Nanobody mutations against a Novosphingobium XRE-family regulator

The target was a transcriptional regulator with an XRE-family HTH domain, from an unclassified Novosphingobium.

Target sequence: MANDKAGTSPQHEGPSKWTPFGEALRAIRREKGVLLIDMAEKAGVSPGFLSLMETGKKPIPERIIPAIAAGFDLGPKKTAELDEAARLSAKDYKIHLGPTANQFDRKVALALQTGFAKMTTKKKAKILKLLEEV

Starting nanobody, numbered sequentially along the chain: QVQLAETGGGLVQPGGARTLSCAASESLSSRYSLGWYRQAPGKPRELVAEIRSSGTTVYGDSLKGRFTISRDNAANTVNLQMNNLAPEDTALYYCNAFYLTKEEMEDYWGQGTQVTVSS

The predicted pose of the binder on its target:
Amino acid sequence: MANDKAGTSPQHEGPSKWTPFGEALRAIRREKGVLLIDMAEKAGVSPGFLSLMETGKKPIPERIIPAIAAGFDLGPKKTAELDEAARLSAKDYKIHLGPTANQFDRKVALALQTGFAKMTTKKKAKILKLLEEV
Amino acid sequence: QVQLAETGGGLVQPGGARTLSCAASESLSSRYSLGWYRQAPGKPRELVAEIRSSGTTVYGDSLKGRFTISRDNAANTVNLQMNNLAPEDTALYYCNAFYLTKEEMEDYWGQGTQVTVSS
Repeated sequence: MANDKAGTSPQHEGPSKWTPFGEALRAIRREKGVLLIDMAEKAGVSPGFLSLMETGKKPIPERIIPAIAAGFDLGPKKTAELDEAARLSAKDYKIHLGPTANQFDRKVALALQTGFAKMTTKKKAKILKLLEEV
Repeated sequence: QVQLAETGGGLVQPGGARTLSCAASESLSSRYSLGWYRQAPGKPRELVAEIRSSGTTVYGDSLKGRFTISRDNAANTVNLQMNNLAPEDTALYYCNAFYLTKEEMEDYWGQGTQVTVSS
């Protein structure tokens, strides 16, 4: 089966690796001198769920960002950085076609869906560069 | 599933008061955390007030005791009483209902109601 190069995505580093969101939260905890359990309390979730969000095993509800920002008095810049980190930490990303999508739009979305795991990093970088030119 | 509808927004003079109300389309049990959030243009959404499922209330640090959240189970509403409003309170105010277990995650938001404090 195709998992040597462009087959299965490179294996996720494992559940113990932190996502960008998890890394951001860990940094905040270091700066504030607080523990995971303290941050979970401010966020209104259990420590276990917060840990799962940090490792990418659970989605991050939108309310978590402002709750943590309030609990640790984060300014707007830090809050925006945390929000961006959360957006980069999703397990899946949906492409919404919308009511005006035509057959070509659907073909593009389908091609991405079926081919994404097999793309090389070089090809993904080219796609990203093209999207940034829009 | 659950729809939240905010009312009570509008134009307010500085120093004025206003009560926002959020009605839920279904009865929300005490297991939900209910809250108010706000977002001014160009700024991230911030917590205004929350009543947790435990009954504990939490307020955003910029409010200085001017706002009070309350829950009316009979009316199935969560209300935000705002006093001594200032231009920095101008924002779109959102109602939120949140519930998380190992099997379920529910994070419902209203469409928001605009509060504008004239300068």

None of these binders was made or tested, so all structures and binding effects are predictions.

1. R52I+T101D greatly loosened the nanobody's predicted grip on the target. In the parent sequence, Arg52 of CDR2 hydrogen-bonded to the backbone of target Glu41 and Lys42, while Thr101 of CDR3 only grazed target Phe49. An isoleucine side chain cannot donate hydrogen bonds, which may have contributed, but the mutant could not be placed reliably on the target.

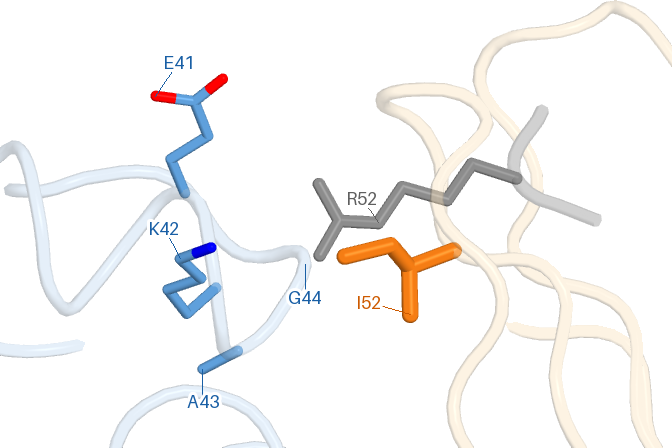
R52I near target Glu41 and Lys42, with the old side chain gray, the new one orange and target residues blue. The close-ups each come from a single predicted structure, whose polar contacts are dashed; the text goes by what most predictions agree on, which may be fewer bonds.

2. F98D+L100Y sent predicted affinity sharply down. In CDR3, Phe98 had rested against target Val45, Pro61 and Arg63, and Leu100 against Val45 and Phe49. No dependable binding mode emerged. Burying a carboxylate on this largely nonpolar patch could have been costly, as could fitting in the larger tyrosine.

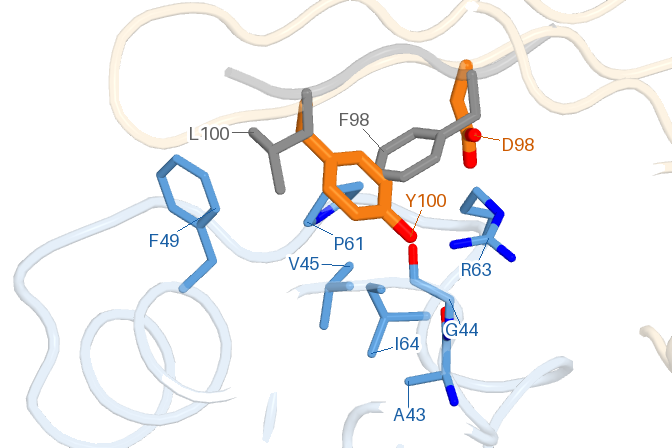
F98D+L100Y laid onto the parent's pose, near target Val45, Phe49, Pro61 and Arg63.

3. With F98L+L100Y in place, the binder was predicted to fall far short of the parent sequence. Its position on the target was uncertain even though residue 98 stayed hydrophobic. Leucine may have covered target Val45 and Pro61 less well than the ring had, or Tyr100 may have crowded target Phe49.

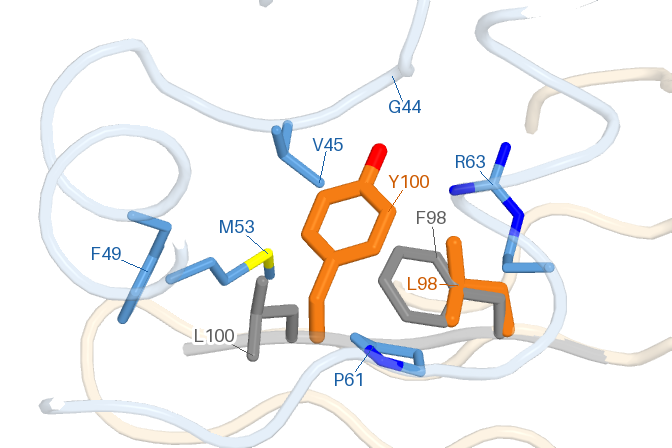
F98L+L100Y overlaid on the parent's pose, beside target Val45, Phe49 and Pro61.

4. Versus the parent sequence, K102Q+D107F was modelled as a much weaker binder. In CDR3, Lys102 had made a backbone hydrogen bond with target Lys58, and Asp107 had touched target Pro61 and bonded to the backbone of Glu62. The new contacts were unresolved. Glutamine could in principle keep a backbone bond, so the bulky, nonpolar Phe107 seemed the likelier problem.

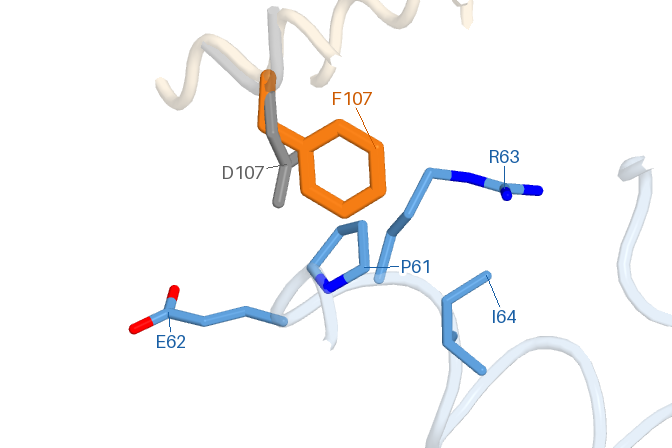
D107F superposed on the parent's pose, with target Pro61, Glu62 and Arg63.

5. Carrying R52L+D107P, the computed complex appeared far less stable than the parent's. Both original residues had hydrogen-bonded to target backbone, Arg52 at Glu41 and Lys42, and Asp107 at Glu62. Neither new side chain is polar, and proline might also have bent CDR3, though there was no trustworthy structure to confirm it.

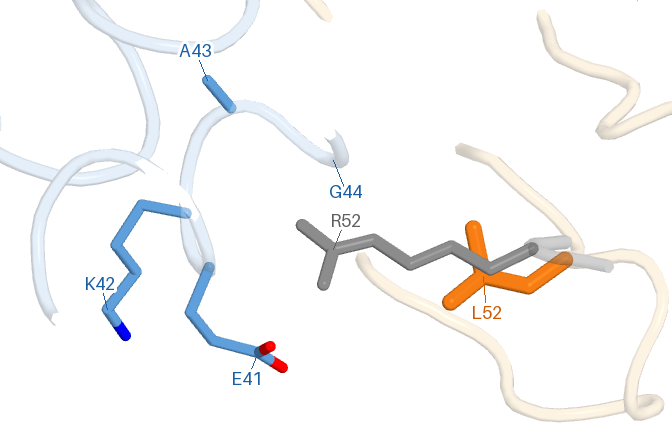
R52L laid onto the parent's pose, alongside target Glu41 through Gly44.

6. The predicted hold of the R52L+F98L mutant slackened drastically. It gave up both the arginine that reached target Glu41 and Lys42 and the ring that covered target Val45, Pro61 and Arg63. No clear docking remained, and the two losses could not be weighed separately.

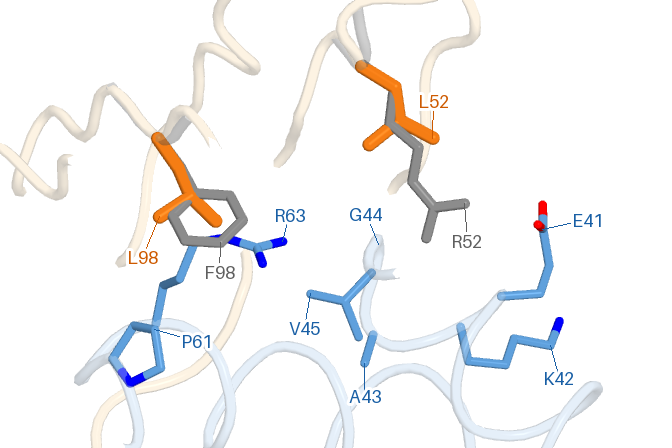
R52L+F98L in the parent's pose, near target Glu41, Lys42, Val45 and Arg63.

7. For R52K+D107W, computed affinity dropped steeply. Lysine kept the positive charge but offered less reach and fewer hydrogen-bond donors toward target Glu41 and Lys42. Tryptophan put a large ring where a small acid had met the backbone of target Glu62. Either could explain why the mutant had no convincing bound position.

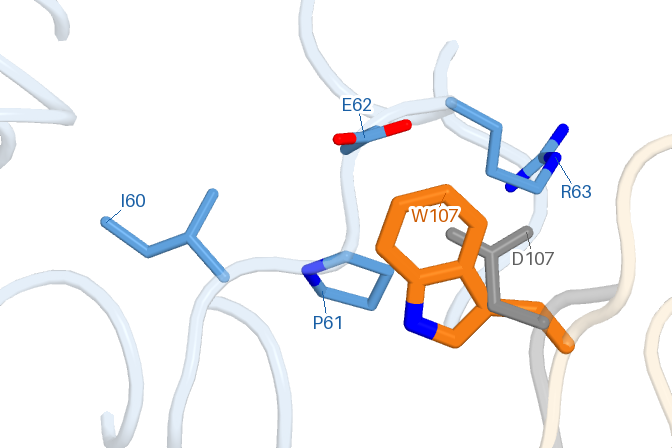
D107W overlaid on the parent's pose, next to target Ile60 through Arg63.

8. With F98L+L100F, the binder badly underperformed the parent sequence in the prediction. The swap preserved overall composition, yet the complex became uncertain. This suggested that the patch around target Val45, Phe49 and Pro61 needed particular shapes in particular places, beyond hydrophobicity alone.

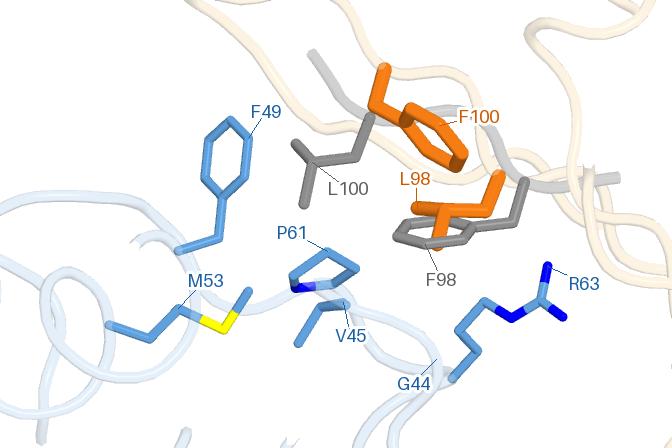
F98L+L100F with target Val45, Phe49, Pro61 and Arg63.

9. Compared with the parent sequence, N96G+F98L was expected to bind far more weakly. Asn96 and Phe98 had both lain against target Arg63. Shrinking them plausibly removed its support, and glycine may have made CDR3 floppier, but no reliable geometry was obtained. F98L had always come with another mutation, so its own cost was unknown.

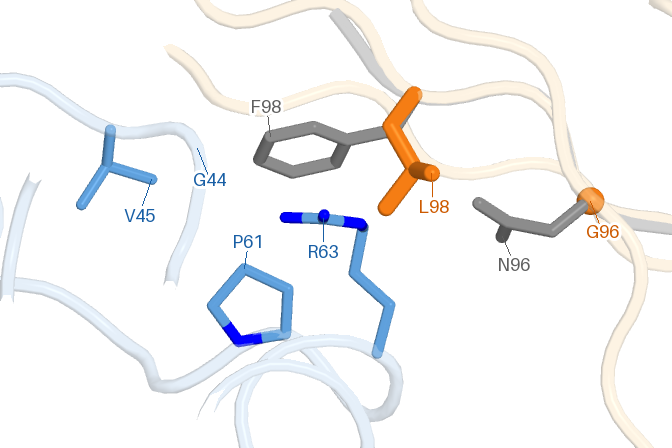
N96G+F98L superposed on the parent's pose, by target Val45, Pro61 and Arg63.

10. The modelled complex carrying L100I+T101N appeared more stable, and this mutant became the parent sequence. Ile100 sat against target Val45 and Phe49 as leucine had, and Asn101 brushed Phe49 as lightly as threonine. Isoleucine's branching may have fitted better, but the unchanged contacts did not explain the gain or assign it to either mutation.

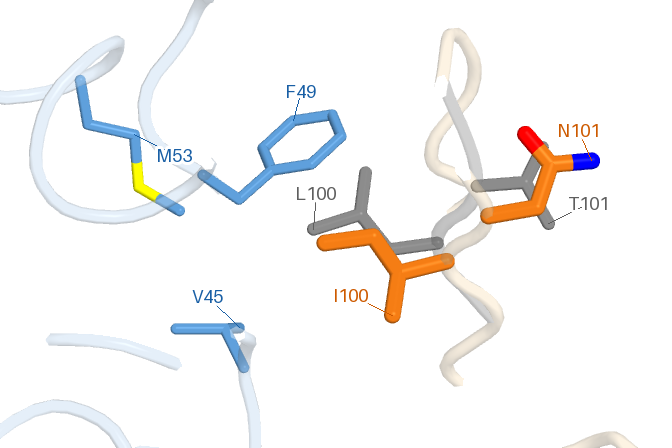
L100I+T101N beside target Val45, Phe49 and Met53.

11. I100E+N101T loosened the predicted grip and was not kept. Glu100 gained hydrogen bonds to target Ser46, including its backbone, and still touched Phe49, but lost the contact with Val45. The restored Thr101 only skimmed target Phe49. The new bonds probably did not repay the cost of stripping water from a charge on a nonpolar surface, although the reversion may also have mattered.

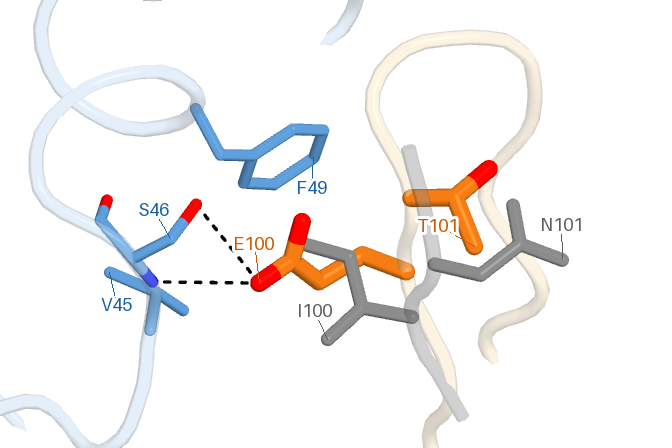
I100E+N101T with target Val45, Ser46 and Phe49.

12. E103D+D107E moved predicted affinity up, and both mutations joined the parent sequence. Glu107 kept aspartate's contacts, now also packed against target Glu62, and added a hydrogen bond to the backbone of Arg63. Asp103 just reached target Lys58, whereas Glu103 had had no steady partner. In the framework, Tyr37 gained packing against target Arg63, and Trp109 a hydrogen bond to target Glu62. The extra methylene at 107 was a plausible cause, though it was not tested alone.

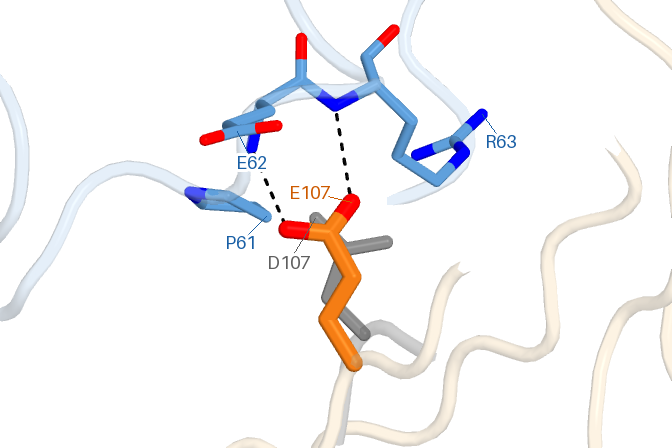
D107E next to target Pro61, Glu62 and Arg63.

13. With E50R+N96D in place, predicted binding fell far below that of the parent sequence. Glu50 of CDR2 had formed a salt bridge with target Arg63, which the binder's Asn96 also touched. Arginine at 50 probably turned attraction into repulsion. Any help from the new acid at 96 was insufficient, and the mutant had no well-defined binding mode.

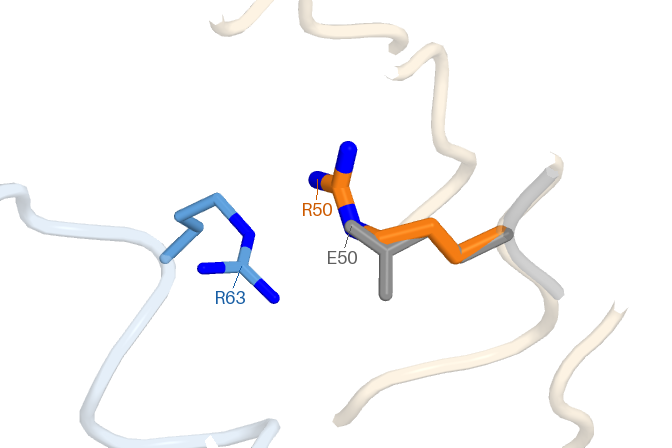
E50R laid onto the parent's pose, near target Arg63.

14. Against the parent sequence, R52K+E107D was predicted to be much the weaker binder. Arg52 by then had both a salt bridge and a backbone hydrogen bond to target Glu41, while Lys52 made no lasting contact. Asp107 still bonded to the backbone of target Glu62 but merely touched Arg63. The binder's Tyr37 and Asn96 also lost their contacts with that arginine, although Ile100 picked up target Val45. The shorter side chains seemed unable to hold the network together despite their conserved charges.

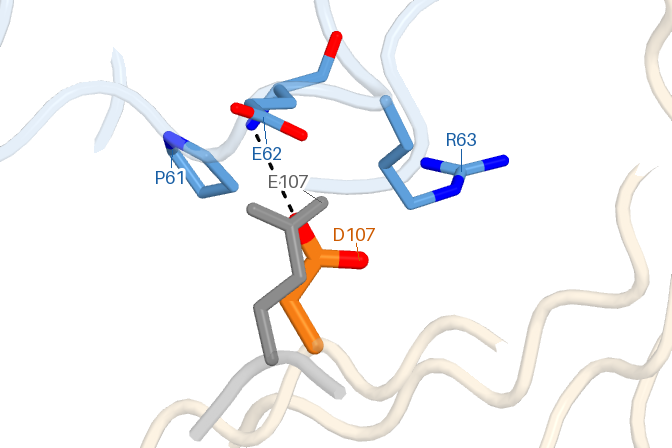
E107D beside target Pro61, Glu62 and Arg63.

15. Carrying F98Q+D103Q, the computed complex looked less stable, so the parent sequence stayed. Gln98 still met target Pro61 and Arg63 and hydrogen-bonded to the latter, but lost Val45. Gln103 made a backbone hydrogen bond with target Lys58. Meanwhile the binder's Arg52 lost its salt bridge to target Glu41 and lay against Gly44, close to the like-charged Arg63. Poorer packing and electrostatics probably outweighed the added bonds.

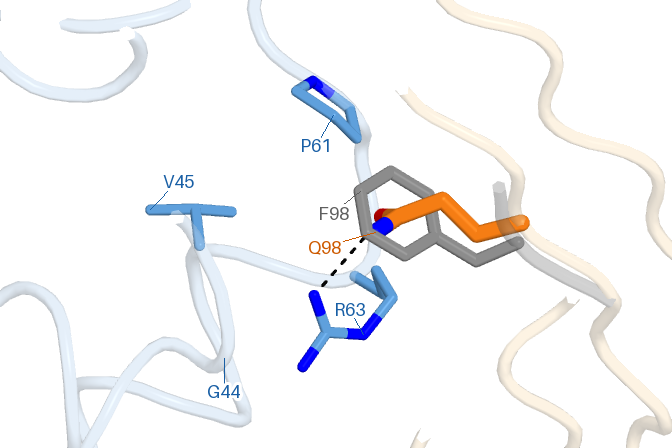
F98Q with target Gly44, Val45, Pro61 and Arg63.

The best design was mutant 12, carrying L100I+T101N+E103D+D107E. It was predicted to bind far better than the starting nanobody, with moderate confidence in the modelled interface.

Final sequence: QVQLAETGGGLVQPGGARTLSCAASESLSSRYSLGWYRQAPGKPRELVAEIRSSGTTVYGDSLKGRFTISRDNAANTVNLQMNNLAPEDTALYYCNAFYINKDEMEEYWGQGTQVTVSS

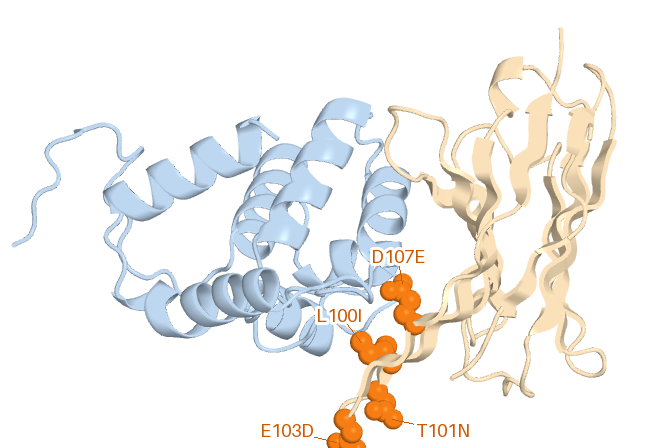
The final complex, with the target pale blue, the binder pale orange and the side chains changed from the start as orange spheres.

The predictions favored a binder that surrounded target Arg63, with an acid at 50, an aromatic ring at 98, and support from Tyr37, Asn96 and Trp109. They preferred glutamate at 107, reaching the backbone of target Glu62 and Arg63, and arginine at 52, engaging target Glu41. Position 100 appeared to suit a branched aliphatic side chain against target Phe49. Asn101 and Asp103 made only light contacts, and because all mutations came in pairs, these individual preferences remained inferences.

Other contacts were never varied. The binder's Arg45 paired with target Glu62, Pro44 met target Pro76 and Thr79, Leu47 met target Ala70, and Met105 covered target Pro59 and Pro61.

The predictions argued against positive charge near target Arg63, acidic or polar replacements at 98 and 100, aromatic rings at 100 or 107, and proline at 107. Even conservative changes, such as lysine at 52 or leucine at 98, appeared only in mutants expected to bind much more weakly.